Q: The target is an AlpA family transcriptional regulator from Pseudomonadota.

Target sequence: MQMDIDVATQRPHRLIRLAEVKYLSGLCRSAIYARIACGEFPAPRKLGRVSVWVEAEVDQWILDVAQTQKGGNL

Starting nanobody: QLQLVESGGGLVQAGGSMRLSCAASGSFDSDVQGWHRQAPGKQRELVAAIIGDETYYDDSVKGRFTISRDNTKNTVYLQMNSLKVEDTAVYYCARKRSSDYKTQYWGQGTQVTVSS

The predicted pose of the binder on its target:
């Protein structure tokens, strides 16, 4: 079976770890966990002994932050 | 019904110790549990949290407070040592219901008063 790959329209679903979350979000570890505890960042899931994030949830958080910044600084 | 009940607060002298408990009724989908506090005239602030197997502490309490949990009792604890007058506040436990990161359940709060 041959799949057509169109990265722009068929983005793969990914589980990512803290290092990639830091890279995507621009936040340090301490800030990520503080925001999670305050309901301000997506929480990880446990996959065995590791914590993983759903990349799409982190991406949505980025969009939400960008939308909150519309119209200037708070 | 999902409910959180704090207990263990009260009056304590500076330098003393106190343990807060937060018992949950019902099931929660998430491993995010935390303690927050609100002093008079201040905004509510995060004190400590458990997120999966990781812990977080605010710098003002690091080394003095310890968060822990007992999953068999569905209870989260905050052990507070070397208490300072500045720790005087209403302490609230919080727990996330699901992977929706914006929704948290809150307890009613318990007063901690630290006298000099």
């Amino acid at each position: 079976m041959q799949m057509d790959i169109d990265v722009a329209t068929q983005r793969p679903h990914r589980l990512i770890r803290l290092a990639e979350v830091k890279y995507l979000s621009g936040l340090c570890r301490s800030a990520i966990y503080a925001r999670i505890a305050c309901g301000e960042f997506p929480a990880p899931r446990k996959l065995g002994r590791v914590s993983v994030w759903v990349e799409a949830e982190v991406d949505q958080w980025i969009l939400d932050v960008a939308q909150t910044q519309k119209g200037g600084n708070l | 019904q999902l409910q959180l009940v704090e207990s263990g607060g009260g009056l304590v002298q500076a330098g003393g110790s106190m343990r807060l408990s937060c018992a949950a009724s019902g099931s929660f989908d998430s491993d995010v549990q935390g303690w927050h506090r609100q002093a008079p005239g201040k905004q509510r602030e995060l004190v400590a949290a458990i997120i999966g197997d990781e812990t977080y502490y605010d710098d003002s309490v690091k080394g003095r407070f310890t968060i822990s949990r007992d999953n068999t009792k569905n209870t989260v604890y905050l052990q507070m040592n070397s208490l300072k007058v500045e720790d005087t506040a209403v302490y609230y436990c919080a727990r996330k219901r699901s992977s929706d990161y914006k929704t948290q359940y809150w307890g009613q709060g318990t007063q901690v008063t630290v006298s000099s």

A: Every structure and binding outcome here is computed rather than measured.

Q: The first trial is I51F. The binder's Ile51, in CDR2, rests against the target's Tyr33, Ile36 and Pro44. What is the impact on binding strength?

A: Predicted binding strength decreases sharply, so the starting design remains the incumbent, the best so far. No reliable pose emerges. The rigid phenyl ring may be too bulky for this hydrophobic patch.

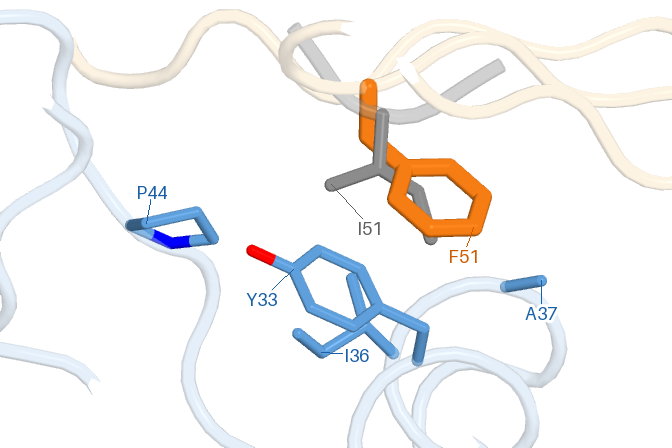
I51F beside target Tyr33, Ile36 and Pro44, with the old side chain gray, the new one orange and target residues blue. Here and below, any dashes link polar atoms that lie close in one sampled model; the text goes by what most predictions agree on, which may be fewer bonds.

Q: The binder's Ser99, in CDR3, only grazes the target's Arg45 and Glu57. Is the binder worse than the incumbent after S99R?

A: No, it is predicted to bind about the same, and the incumbent stays. The new arginine lies against target Arg45, where repulsion between like charges may cancel any benefit from the added contact.

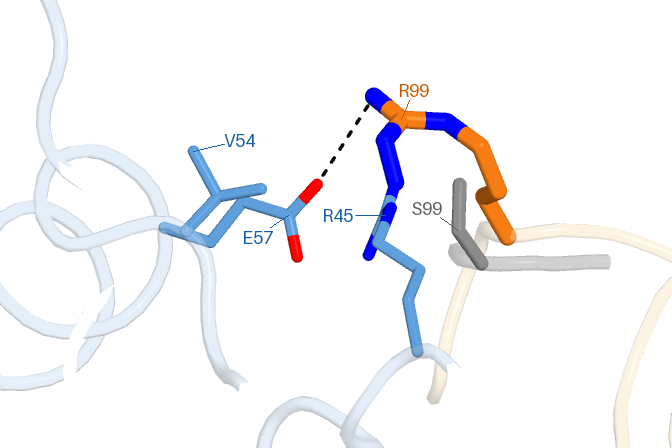
S99R with target Arg45, Val54 and Glu57.

Q: So if I introduce S99D, putting a negative charge in place of that serine near target Arg45, does binding go down?

A: No, it holds steady in the prediction, and serine is retained. The aspartate makes no lasting contact with the target. With neither charge helping, this position is probably peripheral.

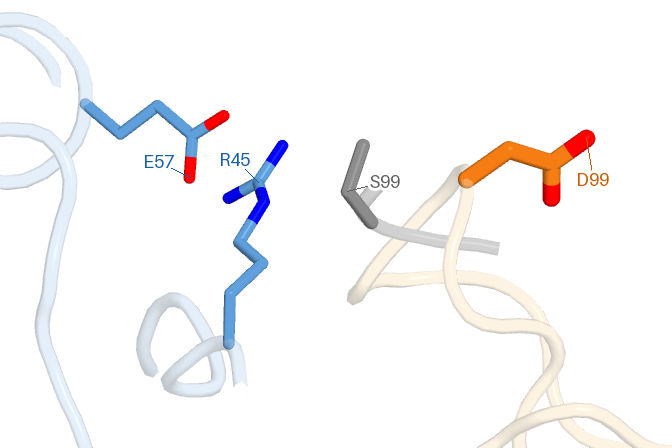
S99D with target Arg45 and Glu57.

Q: The binder's Tyr101, in CDR3, lies across the target's Gly39, Glu40, Phe41 and Pro42 and reaches its Trp61. Does the Y101I variant enhance binding?

A: No, it reduces predicted binding and is set aside. Its placement on the target is uncertain, but a branched aliphatic side chain probably cannot cover that loop as a flat ring does.

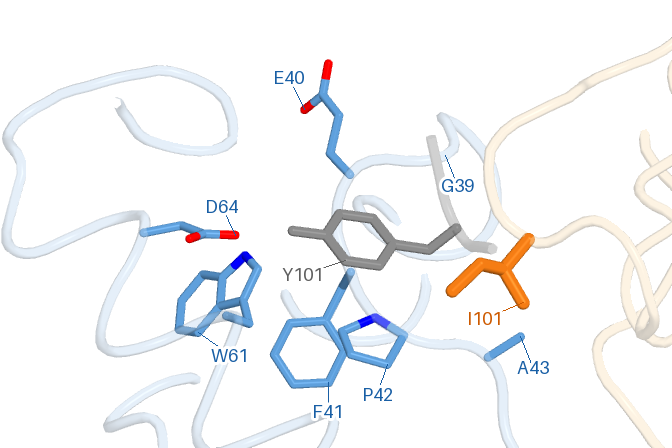
Y101I with the target's Gly39 to Ala43 loop and Trp61.

Q: Next door, the binder's Lys102 forms a salt bridge with Asp64 on a target helix. Does K102S cost us anything?

A: Yes, much of the predicted binding is lost, so lysine stays. There is no dependable pose to inspect. Serine is short and uncharged, which points to the missing salt bridge as the likely cause.

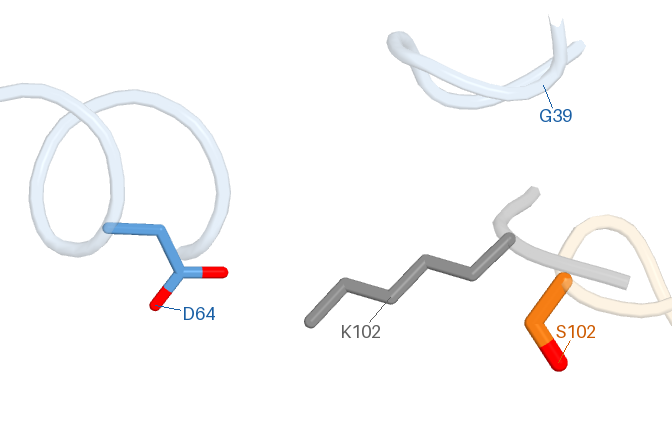
K102S with target Gly39 and Asp64.

Q: I51L swaps the isoleucine touching target Tyr33, Ile36 and Pro44 for its isomer. How does that affect binding strength?

A: Computed binding strength falls steeply, and the incumbent stands. The binder finds no convincing position. Leucine matches isoleucine in size and greasiness but branches one carbon farther out, so shape appears to matter here.

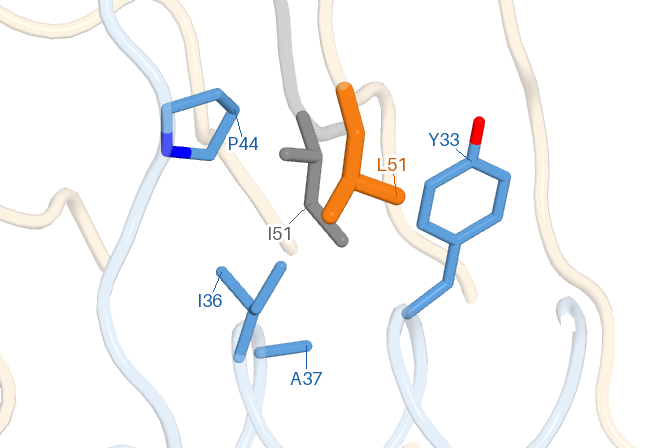
I51L with target Tyr33, Ile36 and Pro44.

Q: Y101V puts a small hydrophobic residue where the tyrosine covers the target's Gly39 to Pro42 loop and Trp61. Is this a worse binder than the incumbent?

A: Yes, it is predicted to bind worse and is dropped. Its contacts cannot be assigned reliably. Like isoleucine, valine presumably offers too little flat surface to replace the ring.

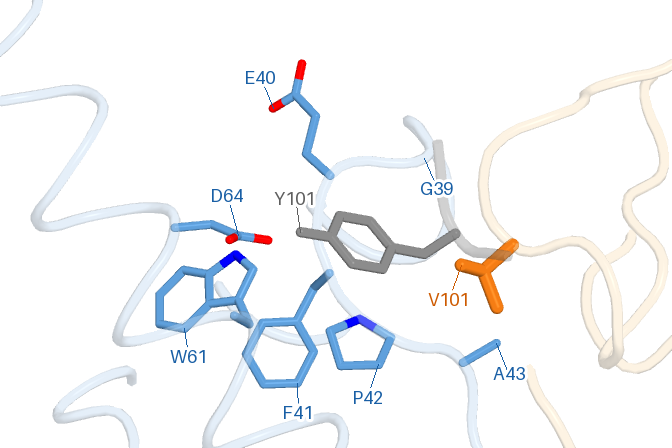
Y101V with the target's Gly39 to Ala43 loop and Trp61.

Q: If I introduce I51T, keeping isoleucine's branch point beside target Tyr33, Ile36 and Pro44, does binding go down?

A: Yes, predicted binding drops heavily, with no trustworthy pose, and isoleucine stays. Threonine is smaller and brings a hydroxyl to a hydrophobic patch. Alongside phenylalanine and leucine, it suggests that the site needs isoleucine's size, shape and nonpolar character together.

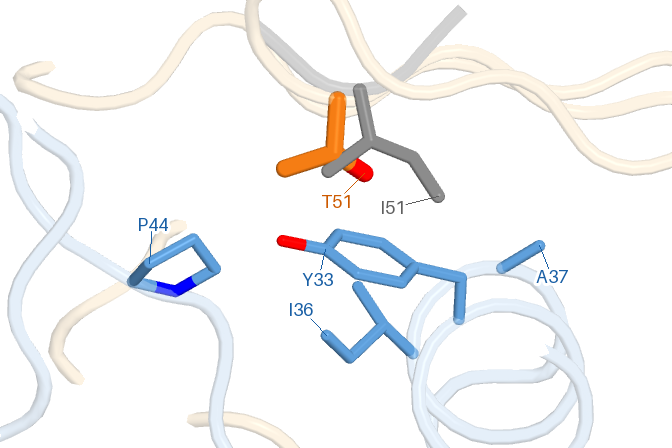
I51T with target Tyr33, Ile36 and Pro44.

Q: The binder's Gln104, in CDR3, hydrogen bonds to the backbone of target Ala37. Does Q104R enhance binding?

A: No, it greatly reduces modelled binding, so glutamine is kept. No clear arrangement of the complex emerges. Arginine can also donate hydrogen bonds, but its length and charge may not suit this close approach to the end of a helix.

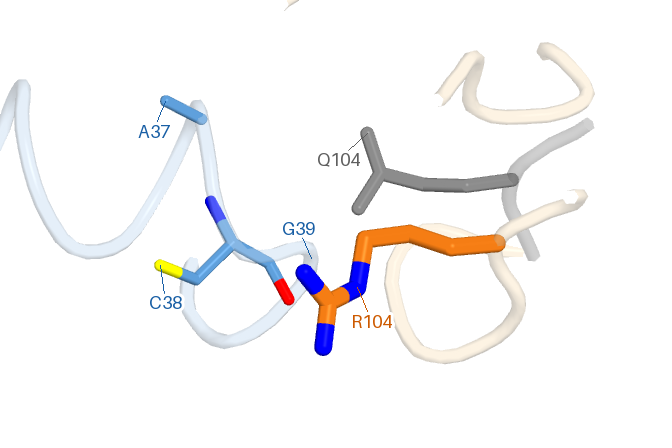
Q104R with target Ala37, Cys38 and Gly39.

Q: Y101F removes only the hydroxyl from the tyrosine on the target's Gly39 to Pro42 loop and Trp61. Does that cost anything?

A: Yes, predicted binding is lost to a clear degree, and the incumbent remains. The pose is again unresolved. A ring alone seems insufficient, and the hydroxyl's reach or polarity may matter, though no specific hydrogen bond explains the result.

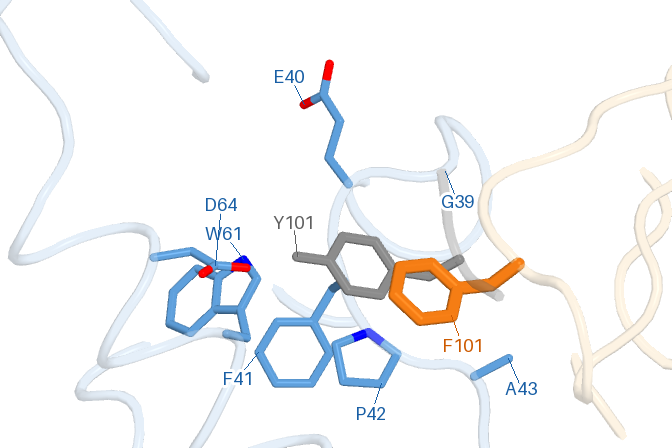
Y101F with the target's Gly39 to Ala43 loop, Trp61 and Asp64.

Q: The binder's Gly52, in CDR2, has no stable contact with the target. What is the impact of G52L?

A: Predicted binding strength increases, and this becomes the incumbent. The leucine settles against target Pro44, Arg45, Lys46 and Ser51. The binder's Ser98 also gains contact with target Ala43 and Arg45, plus a hydrogen bond to the backbone of target Pro44. Leucine probably fills space that glycine leaves empty, and may help seat CDR3.

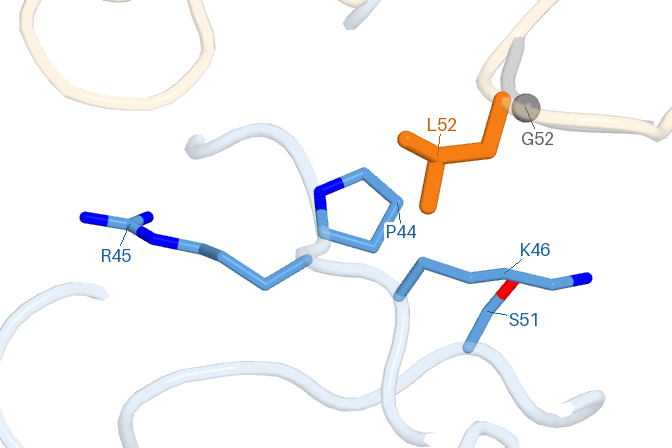
G52L with target Pro44, Arg45, Lys46 and Ser51.

Q: The binder's Tyr56, also in CDR2, leans on target Ala34. With G52L in place, does Y56D make a worse binder than the incumbent?

A: Yes, it is expected to bind far worse, so tyrosine stays. The variant cannot be placed with confidence. A short, charged side chain is probably a poor substitute for a ring against alanine's methyl group.

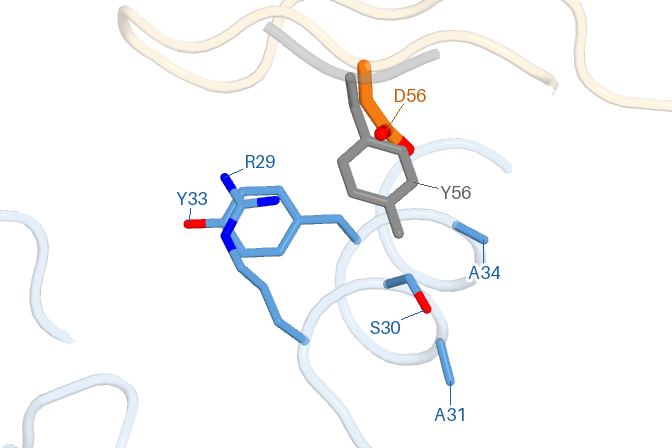
Y56D with target Arg29, Ser30, Tyr33 and Ala34.

Q: The binder's Glu54, in CDR2, makes a salt bridge with target Arg29 and touches target Tyr33. So if I introduce E54D, does binding go down?

A: No, it goes up in the prediction, making G52L/E54D the incumbent. The shorter aspartate gives up the salt bridge and hydrogen bonds to target Tyr33 while still resting against it. That compact contact may be worth more than an ion pair between two flexible side chains.

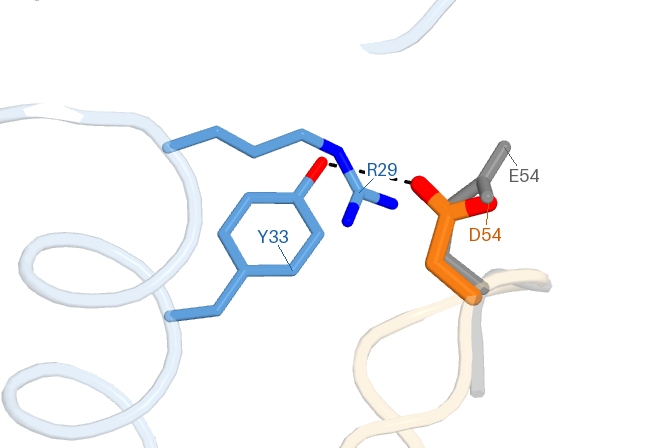
E54D with target Arg29 and Tyr33.

Q: The binder's Asp100, in CDR3, makes no persistent target contact. Does the D100Y variant enhance binding?

A: No, it reduces computed binding severely and is discarded. The tyrosine finds no steady partner either, and the incumbent's hydrogen bond from binder Lys96 to the backbone of target Ile36 disappears. The effect looks indirect, with aspartate perhaps helping to hold CDR3 in shape.

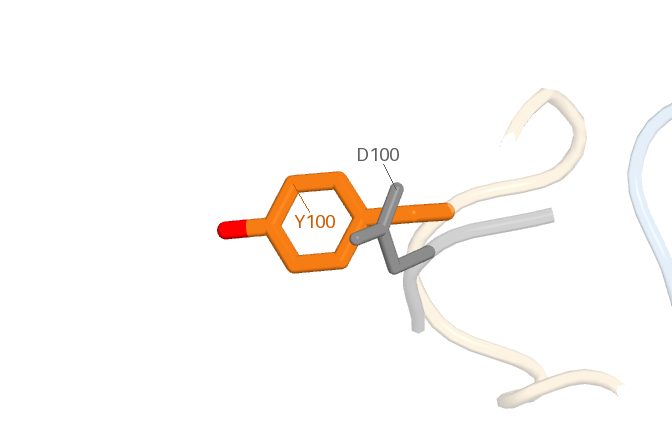
D100Y, with no target residue near enough to be drawn.

Q: In the incumbent, Tyr56 contacts target Tyr33 and Ala34, while binder Ser99 just brushes target Arg45. Does Y56N/S99F cost us anything?

A: Yes, a great deal of predicted binding is lost, and neither mutation is kept. No reliable pose is available. Losing the ring at position 56 would fit the Y56D result, but the two mutations' effects cannot be separated.

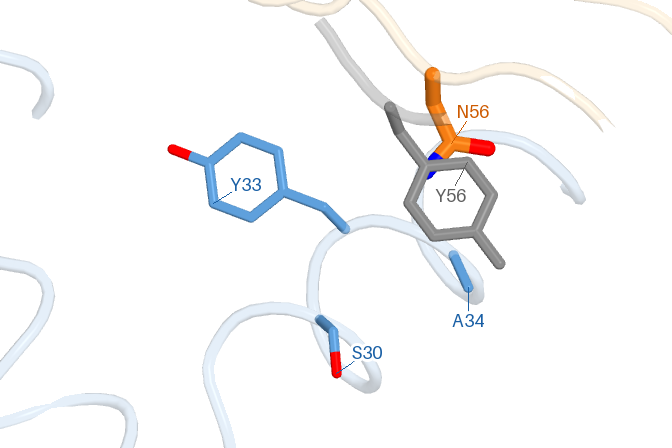
Y56N with target Ser30, Tyr33 and Ala34.

Q: The binder's Leu52 now sits against target Pro44 and Arg45, and its Ser99 skims the same arginine. What does L52F/S99W do to binding strength?

A: Modelled binding strength decreases sharply, leaving the incumbent unchanged. The new contacts are too uncertain to describe. Two large rings may crowd the area around target Arg45, though either alone could be responsible.

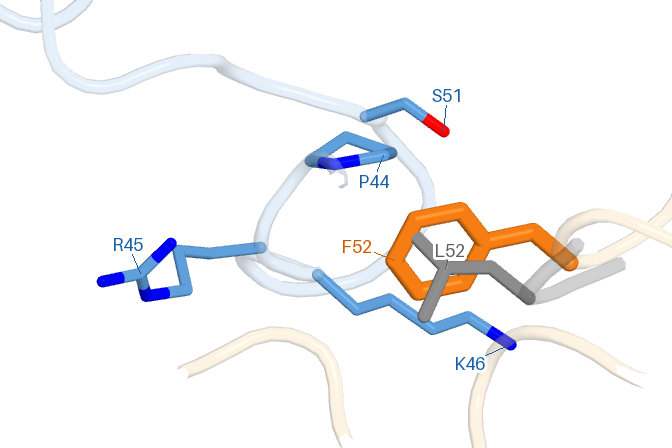
L52F with target Pro44, Arg45, Lys46 and Ser51.

Q: Y101S keeps a hydroxyl but removes the ring lying on the target's Gly39 to Pro42 loop. Is the result a worse binder than the incumbent?

A: Yes, it is predicted to bind far worse and is not adopted. The serine has no lasting hold on the target. Binder Leu46, in the framework, loses contact with target Cys38, and binder Lys96 loses its hydrogen bond to target Ile36. A new backbone hydrogen bond from binder Thr55 to target Arg29 does not compensate. These scattered shifts suggest that a large side chain at position 101 anchors the wider interface.

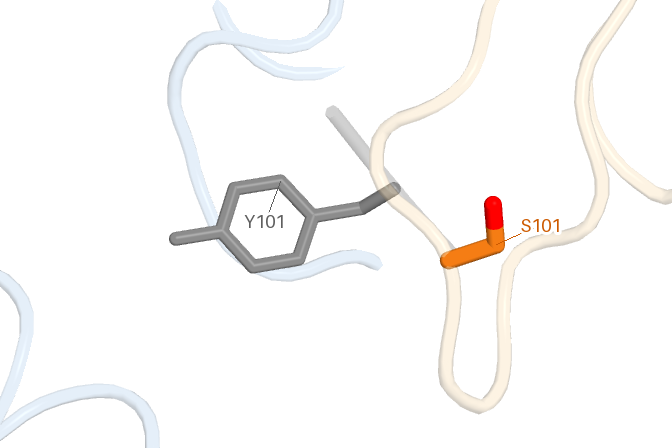
Y101S, with the old binder laid onto the new pose and no target residue near enough to be drawn.

Q: In CDR3, Lys96 hydrogen bonds to the backbone of target Ile36 and touches target Gly39, while binder Tyr101 covers the target's Gly39 to Pro42 loop. If I introduce K96I/Y101W, does binding go down?

A: No, predicted binding goes up, and both mutations join the incumbent. The isoleucine gives up lysine's contacts and nestles against target Ala37, while the tryptophan covers the same loop residues as tyrosine. Like tyrosine, it offers a broad aromatic face with a polar group, a combination the other replacements lack. Added hydrophobic contact may explain the gain, but neither mutation can be credited alone.

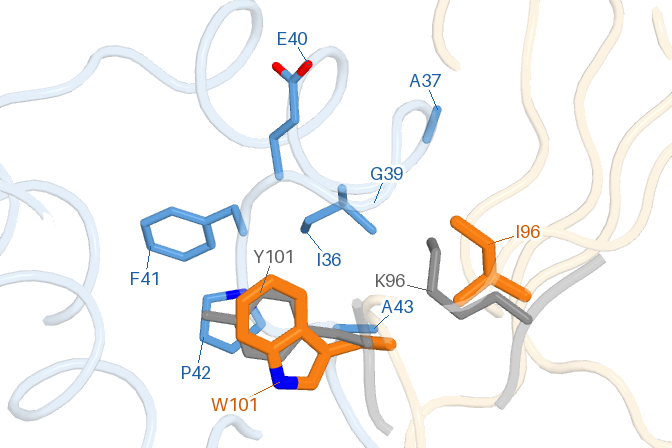
K96I/Y101W with target Ile36, Ala37 and the Gly39 to Ala43 loop.

Q: Which design is best overall?

A: It is G52L/E54D/K96I/Y101W, which has a confidently modelled interface and is predicted to bind far better than the start.

Final sequence: QLQLVESGGGLVQAGGSMRLSCAASGSFDSDVQGWHRQAPGKQRELVAAIILDDTYYDDSVKGRFTISRDNTKNTVYLQMNSLKVEDTAVYYCARIRSSDWKTQYWGQGTQVTVSS

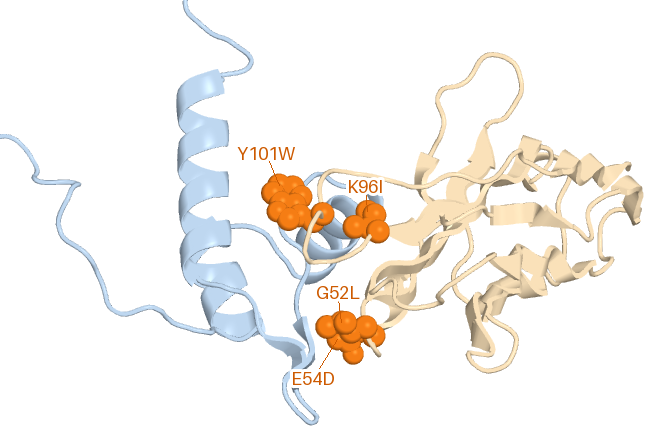
The whole final complex, with the target pale blue, the binder pale orange and side chains that differ from the start as orange spheres.

Q: What does this target want from a binder?

A: The predictions favor closely fitted hydrophobic cover over the target's helix from Tyr33 to Cys38. The binder supplies it through Val32, Leu46, Ile51, Tyr56 and Ile96, and at position 51 even leucine is a poor substitute. Along the target's Gly39 to Pro42 loop, they favor a large aromatic with a polar group at binder position 101: tyrosine, or tryptophan when paired with Ile96. Leucine at binder position 52 extends the interface over target Pro44 and the neighboring strands.

Among polar contacts, they favor binder Asp54 hydrogen bonding to target Tyr33, and binder Gln104 meeting the backbone at the helix's end. Binder Asp53 pairs with target Lys46, though no trial tests it. Binder Lys102 is worth keeping, although its starting salt bridge to target Asp64 is not among the final contacts.

The predictions argue against aliphatic residues, serine or phenylalanine at binder position 101, short polar residues at 56, arginine at 104, and large rings at 52 and 99 together. Charge at 99 gains nothing, while tyrosine in place of binder Asp100 is costly, so even a residue with no steady target contact deserves care.